Designing an antibody against a ParA family protein

The antibody Fv studied here covers a surface of a Bacteroidota ParA family protein where strands, a loop and a helical face meet, mixing hydrophobic and charged side chains. All structures and outcomes below are computed predictions, and none is a measurement.

Target sequence: MKTIIAIKNSGNKGKTEIARKLANLLVEVHSDFKPIYPIPFNILKETDFSIVLKIDEKIVGIESQGDPGTNLKTRLETLILEYNCDLIICTCRSRGETVRSISAIANLHKFQTIWDSTYESKICHEEINKLKAEHLYDLMKKLKLT

Starting antibody: VH: QVQLQESGPGLVKPSETLSLTCTVSGGSISSSNNLWGWIRQPPGKGLEWIGSINSSGFTRYNPSLKSRVTISVDTSKNQFSLKMNSMTAADTAVYYCARYNLTVDESRGNTQTIEEAYWGQGTLVTVSS VL: QSALTQPPSVSGAPGQRVAISCTGSSANIGAGNYVHWYQQLPRTAPKLLIYGSSNRPSGVPDRFSGSQSGTSASLVITGLQPEDEADYFCQSGSFFGPPSVFGTGTKVTVL

A model of the two together, with the target as the first chain:
Amino acid sequence: MKTIIAIKNSGNKGKTEIARKLANLLVEVHSDFKPIYPIPFNILKETDFSIVLKIDEKIVGIESQGDPGTNLKTRLETLILEYNCDLIICTCRSRGETVRSISAIANLHKFQTIWDSTYESKICHEEINKLKAEHLYDLMKKLKLT
Amino acid sequence: QVQLQESGPGLVKPSETLSLTCTVSGGSISSSNNLWGWIRQPPGKGLEWIGSINSSGFTRYNPSLKSRVTISVDTSKNQFSLKMNSMTAADTAVYYCARYNLTVDESRGNTQTIEEAYWGQGTLVTVSS
Amino acid sequence: QSALTQPPSVSGAPGQRVAISCTGSSANIGAGNYVHWYQQLPRTAPKLLIYGSSNRPSGVPDRFSGSQSGTSASLVITGLQPEDEADYFCQSGSFFGPPSVFGTGTKVTVL
């Protein structure tokens, strides 16, 4: 089943950092992955990033930029139509343009959508975001999305 | 100094399959920062992108040609190849292979840009009875 | 996946300035993708002239410059020389994509 996992929350809630930690976990655990985008392959440390990689038979895209006015619809369509992603992890805001873009793209291209969020805490943000990324990875494995 | 050379038949009959090979010298086809492409140019007309392949074997194709094009790589021979099925007279063109050296512009996220581009000399393929 | 639109031809006398437009859409140039330019002399393979919208490879004279704004890009040749008579093609890709789409081509004639 082709799937979009959308990390939904307001701005500055750790969505991009969770996406980054998940990306790093994927390449660590699947050390024989095949990089597809970018060339050369790079997971940016301090800004939003986009990657596509192949893990076994699945093409996985991660798109960390989920703010309004960033052409999210177009970026998701590229991942689907040009990169043939089977699984997309992206971020979005709690409502508005970005949620509508994800819903529209999923409906048009017959992707199921899993709506997720961040763990919110006043402290231990690094550790809580790491745990959230590990949770998402386990979800992906348990649902056989990779 | 990287050099690319196209090889294959100069004449193909209608409905048959074109098979071209690009031989790379002066550099390795396995380099992770390169994209290997095929482009064609009908006589007196513009350039048309056919498709590309990266070092991981991932291919992208021009949507208008996708149904009849296959690009592959043979790392042991330092070559990449083009197959195009169901040739017609409209496919008569000079066929070029190319290498793009790519880099990531971190100031625009992971946006890619070309750093260098190398083209073969081109080979004319005529589709005729 | 429409080709990028260029004027079919431009002309100028030696020493003059010419500009070549490359018009795309919100899905390519307007999404912030880079534009690359190639010079093709008669009966030769294209040669990279401008990359990353505004950068010149080694050996390309500084009279060639490129820029990008909105859904369009521009190649400018100042101090036009007889050897600049050639066909010029822009190239870009879709969002994320490496280069894939060429412009329609522009013949530059030196009068």

Antibody residues are marked heavy or light, and all others belong to the target. Numbering is sequential along each chain.

Round 1 makes heavy S56K and light F95L. Heavy Ser56 hydrogen-bonds to the Pro35 backbone, and light Phe95 rests against Arg75. Should we worry that these edits might harm binding?

Result: Yes, binding is predicted to worsen greatly. No reliable binding geometry emerges, so the contacts cannot say which edit is responsible. The starting design stays.

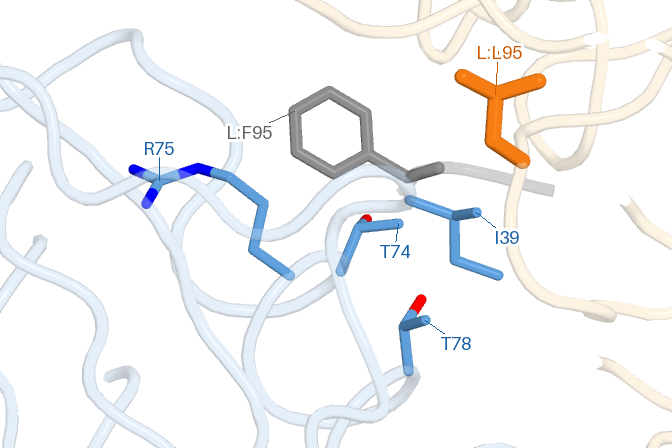
Light F95L is laid onto the earlier pose near target Thr74, Arg75 and Thr78, with the old side chain gray, the new one orange and target residues blue. In every panel, a dashed line is a polar contact in that particular model; a bond that most other predictions lack is treated as absent in the text.

Round 2 makes heavy S56E/G109P and light F96M. Heavy Ser56 bonds to the Pro35 backbone, heavy Gly109 grazes Leu44 and Asp48, and light Phe96 sits among Tyr37, Ser50, Arg75, Thr78, Leu79 and Tyr83. How is the favourability of binding affected?

Result: It is predicted to go up, and this becomes the best design so far. Heavy Glu56 meets Lys34, and heavy Pro109 meets Thr47. Light Met96 retains Tyr37, Ser50, Leu79 and Tyr83, and its backbone bonds to Tyr83. Heavy Arg60 also gains a bond to Tyr83, while light Ser94 loses one to Glu82. A negative charge beside lysine, a stiffer loop and a pliable hydrophobic side chain could each contribute.

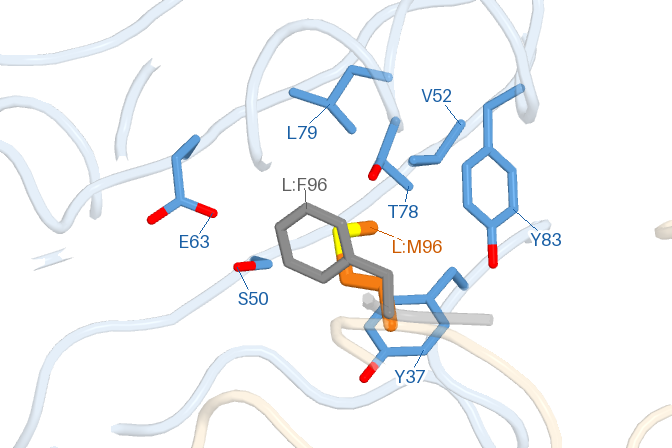
Light F96M is shown among target Tyr37, Ser50, Leu79 and Tyr83.

Round 3 makes heavy N54D and light F95D. Heavy Asn54 contacts Ile39, while light Phe95 lies against Arg75 and Thr78. Do the edits bring stronger binding than the best design so far?

Result: No, predicted binding weakens sharply, and both are dropped. The antibody cannot be placed with confidence. One possible reason is the cost of stripping water from the new carboxylates.

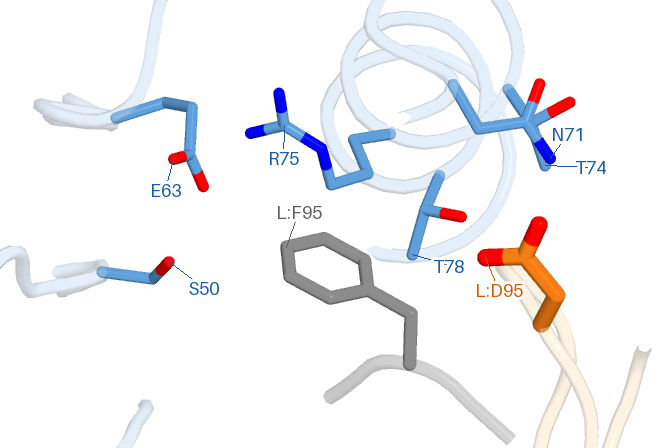
Light F95D is overlaid on the earlier pose beside target Thr74, Arg75 and Thr78.

Round 4 makes heavy N54D/N110L. Heavy Asn54 touches Ile39, and heavy Asn110, in CDR-H3, brushes Tyr37 and Ser50. Does this variant lose or gain affinity?

Result: It loses much of its predicted affinity and is set aside, with no dependable pose. Both variants carrying heavy N54D fare badly, suggesting that charge beside Ile39 is unwelcome, though neither isolates it.

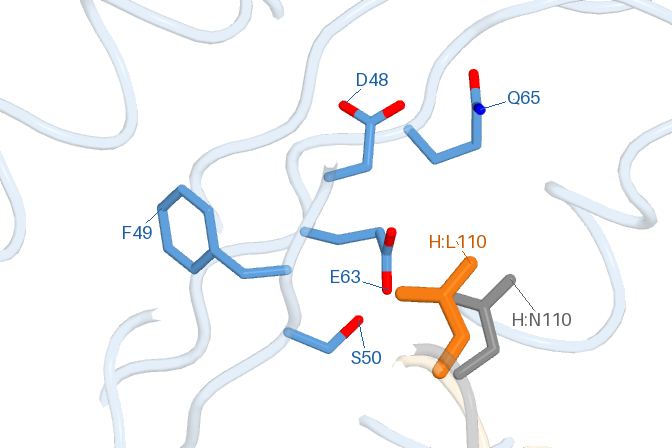
Heavy N110L appears with target Asp48, Phe49 and Ser50.

Round 5 makes heavy E106D and light M96I. Heavy Glu106 lies along Leu44, Glu46 and Thr47 and bonds to the backbones of Lys45 and Glu46. Light Met96 occupies the pocket lined by Tyr37, Ser50, Leu79 and Tyr83. Is binding worse or better?

Result: Worse, as modelled, so neither edit is kept. Heavy Asp106 retains only Leu44, probably being too short for the backbone bonds. Branched light Ile96 trades Ser50 for Arg75 and Thr78, and heavy Arg60 loses its bond to Tyr83. Either edit could explain the decline.

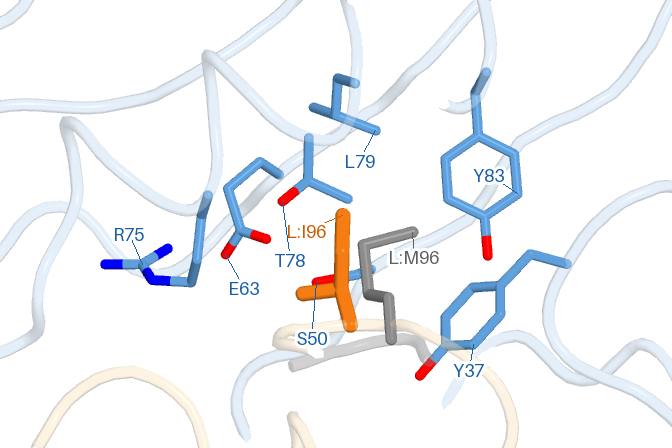
Light M96I is shown with target Tyr37, Ser50, Arg75, Thr78 and Tyr83.

Round 6 makes heavy R60V/L102E/P109N. Heavy Arg60 forms a salt bridge with Glu82 and bonds to Tyr83, heavy Leu102 skims Ile39 and Pro40, and heavy Pro109 touches Thr47. Is there reason to fear for binding?

Result: Yes, it is predicted to be far worse, and the edits are discarded. Without a trustworthy pose, we can only suspect valine's short reach, a charge near hydrophobic residues or a looser loop.

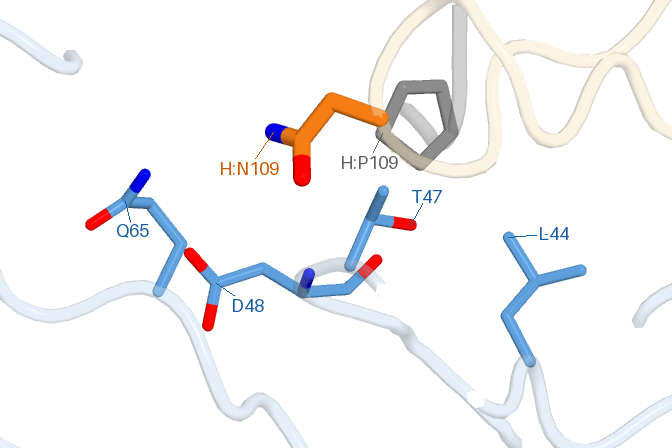
Heavy P109N is drawn near target Leu44, Thr47 and Asp48.

Round 7 makes heavy N33F/L35W and light M96S. In CDR-H1, heavy Asn33 lightly touches Ile39 and Pro40, and heavy Leu35 grazes Ile39. Light Met96 sits in the pocket by Tyr37 and Leu79. What happens to the favourability of binding?

Result: It falls steeply in the prediction, with no convincing complex, and nothing carries forward. Serine may leave the pocket underfilled, or the new rings may crowd the target loop.

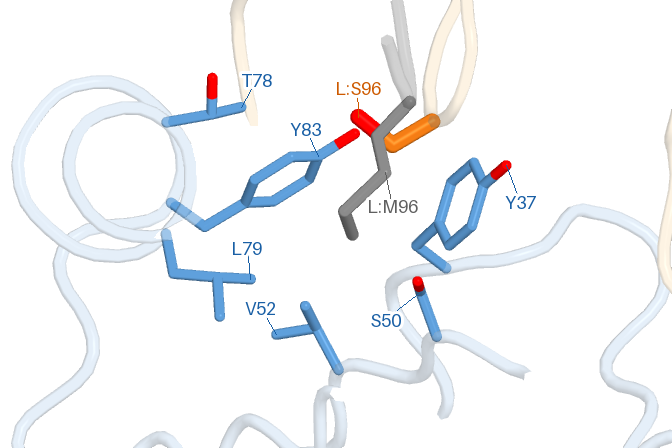
Light M96S is laid onto the earlier pose among target Tyr37, Leu79 and Tyr83.

Round 8 makes heavy S32R/N54W/F58G. Heavy Ser32 just reaches Ile39, heavy Asn54 rests on it, and heavy Phe58 covers Ile36. Does stronger binding follow?

Result: No, computed binding is much weaker, and the variant is dropped. Its placement is uncertain, but removing the ring over Ile36 and adding bulk near Ile39 are both plausible costs.

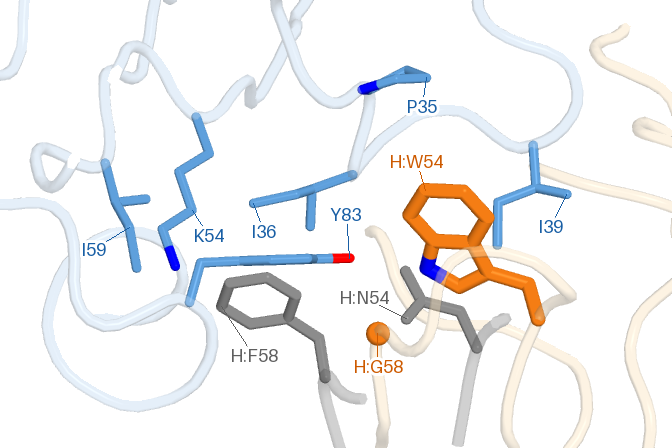
Heavy N54W/F58G is shown with target Pro35, Ile36, Ile39 and Tyr83.

Round 9 makes heavy E106K/P109G/Q112S, all in CDR-H3. Heavy Glu106 holds the stretch from Leu44 to Thr47, and heavy Pro109 meets Thr47. Heavy Gln112 contacts Tyr37 and Pro38 and bonds to the Ile39 backbone. Is affinity lost or gained?

Result: A large loss is predicted, so the best design so far stands. No clear pose shows why, though charge reversal and added loop flexibility might both matter.

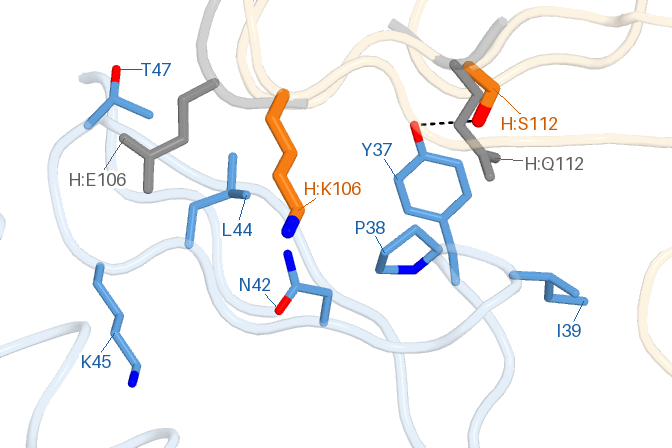
Heavy E106K/Q112S appears beside target Tyr37, Pro38, Ile39, Leu44 and Lys45.

Round 10 makes heavy L35K/T59V/E106D. Heavy Leu35 grazes Ile39, heavy Thr59 grazes Glu82, and heavy Glu106 bonds to the Lys45 and Glu46 backbones. Does binding get worse or better?

Result: Far worse, by prediction, and these edits are left behind. The pose is unreliable. Heavy E106D also figures in the milder loss of round 5, so lysine near hydrophobic Ile39 may be an extra burden.

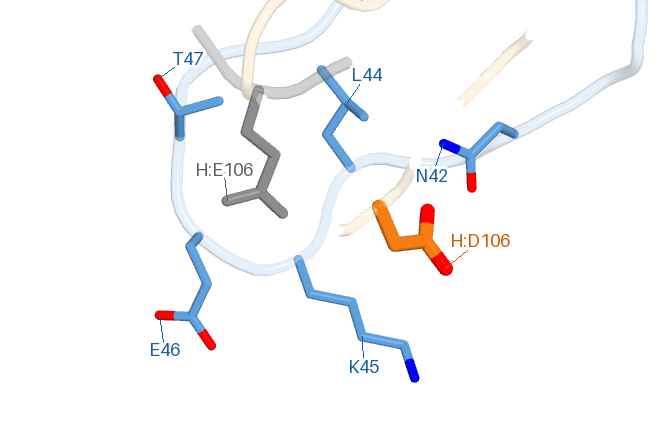
Heavy E106D is overlaid on the earlier pose near target Leu44, Lys45, Glu46 and Thr47.

Round 11 makes heavy E56P/T111V and light M96I. Heavy Glu56 leans on Lys34, heavy Thr111 brushes Tyr37, and light Met96 fills the pocket beside Tyr83. Should we be concerned about binding?

Result: Yes, it is expected to suffer heavily, and the edits are rejected. No settled pose is found. Proline removes the charge beside Lys34 and may distort CDR-H2, while isoleucine may again suit the pocket less well.

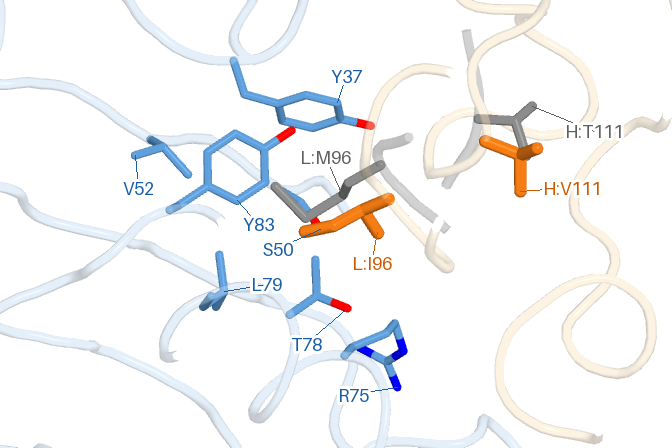
Light M96I and heavy T111V are drawn with target Tyr37, Ser50, Leu79 and Tyr83.

Round 12 makes heavy R60W and light G97I. Heavy Arg60 pairs with Glu82 and bonds to Tyr83, whereas light Gly97, in CDR-L3, has no lasting contact. How does the favourability of binding respond?

Result: It rises greatly in the model, and both edits carry forward. Heavy Trp60 lies against Ile39, Glu82 and Tyr83, still bonding to Tyr83, and light Ile97 contacts Glu82. Together they probably bury enough surface to outweigh the lost salt bridge.

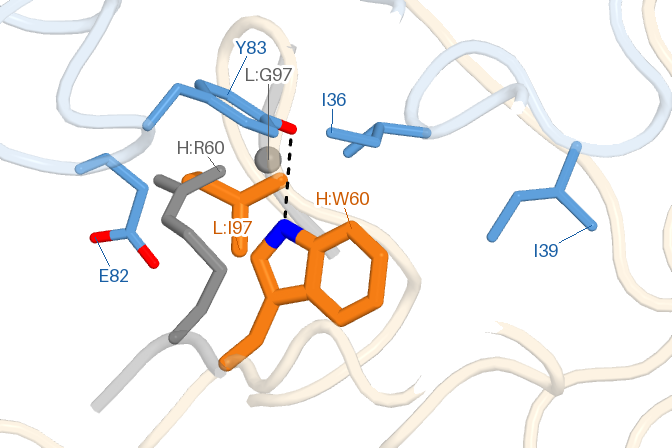
Heavy R60W and light G97I are shown with target Ile36, Ile39, Glu82 and Tyr83.

Round 13 makes heavy L102W/Q112M. Heavy Leu102 now rests on Ile39, while heavy Gln112 runs along Tyr37, Pro38 and Ile39 and bonds to the Ile39 backbone. Does this pair strengthen binding?

Result: No, predicted binding weakens greatly, and the pair is dropped. Heavy Trp102 spreads over Tyr37, Pro38 and Ile39, and heavy Met112 keeps only Tyr37. Heavy Trp60 loses Ile39 and Glu82, and heavy Glu56 loses Lys34, suggesting that the new bulk displaces useful contacts.

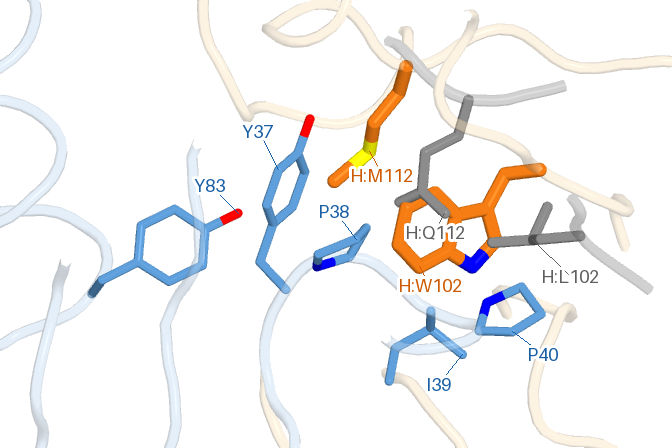
Heavy L102W/Q112M appears against target Tyr37, Pro38, Ile39 and Pro40.

Round 14 makes heavy T111V/Q112G and light S94G. Heavy Thr111 skims Tyr37, heavy Gln112 holds Tyr37 through Ile39, and light Ser94 has no stable contact. Does the variant lose or gain affinity?

Result: It gains predicted affinity and becomes the best design so far. Heavy Gly112 only grazes Ile39 and Pro40, and the other new residues make no steady contact. Elsewhere, heavy Asn54 bonds to the Pro35 backbone, heavy Trp60 reaches Ile36, and the heavy Pro109 backbone bonds to Asn42. Heavy Val104 loses Pro38, heavy Glu106 loses Leu44, and heavy Asn110 loses its backbone bond to Tyr37. The benefit seems indirect, perhaps from the loops resettling.

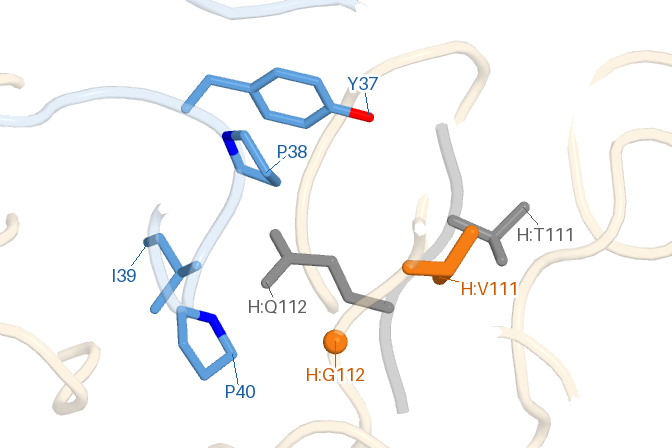
Heavy T111V/Q112G is shown beside target Tyr37, Pro38, Ile39 and Pro40.

Round 15 makes heavy G112A and light I97R. Heavy Gly112 lightly touches Ile39 and Pro40, and light Ile97 rests against Glu82. Is binding worse or better with these edits?

Result: Worse, according to the prediction, and neither is kept. Light Arg97 adds a salt bridge to Glu82 and heavy Ala112 grazes Ile39, but heavy Pro109 loses its bond to Asn42. The salt bridge may not repay its desolvation cost, or alanine may restrict a useful loop shape.

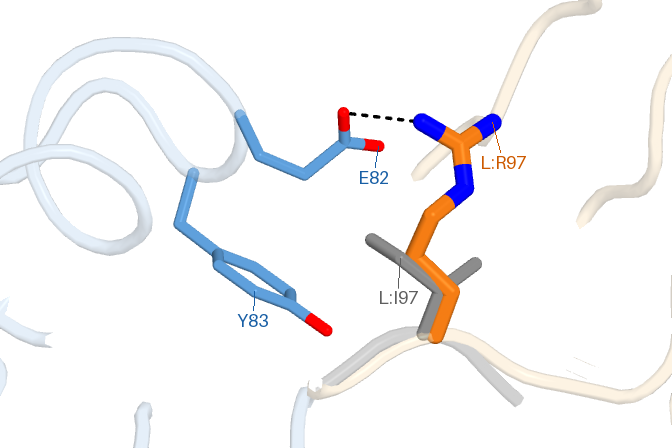
Light I97R is drawn with target Glu82 and Tyr83.

The best design overall comes from round 14 and is predicted to bind far better than the start, with a confidently modelled interface. It carries heavy S56E/R60W/G109P/T111V/Q112G and light S94G/F96M/G97I.

Final antibody: VH: QVQLQESGPGLVKPSETLSLTCTVSGGSISSSNNLWGWIRQPPGKGLEWIGSINSEGFTWYNPSLKSRVTISVDTSKNQFSLKMNSMTAADTAVYYCARYNLTVDESRPNVGTIEEAYWGQGTLVTVSS VL: QSALTQPPSVSGAPGQRVAISCTGSSANIGAGNYVHWYQQLPRTAPKLLIYGSSNRPSGVPDRFSGSQSGTSASLVITGLQPEDEADYFCQSGGFMIPPSVFGTGTKVTVL

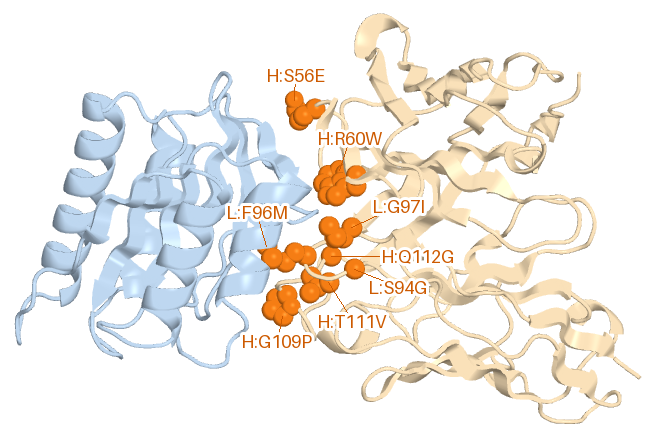
The final complex shows the target in pale blue, the antibody in pale orange and the side chains changed from the start as orange spheres.

The predictions favor hydrophobic cover over Ile36, Tyr37, Ile39, Leu79 and Tyr83. Aromatic heavy Phe58 and Trp60, aliphatic heavy Leu102 and flexible light Met96 supply it, flanked by light Phe95 on Thr74 and Arg75 and light Ile97 on Glu82. Around this core, they favor neutral heavy Asn54 bonding to Pro35, acidic heavy Glu56 beside Lys34, and a CDR-H3 shaped by heavy Pro109 and Gly112.

They disfavor new charges or crowding near Ile39, serine or isoleucine at light 96, and trading hydrophobic contact for a salt bridge to Glu82. Because every round combines edits, each preference at a single position remains an inference.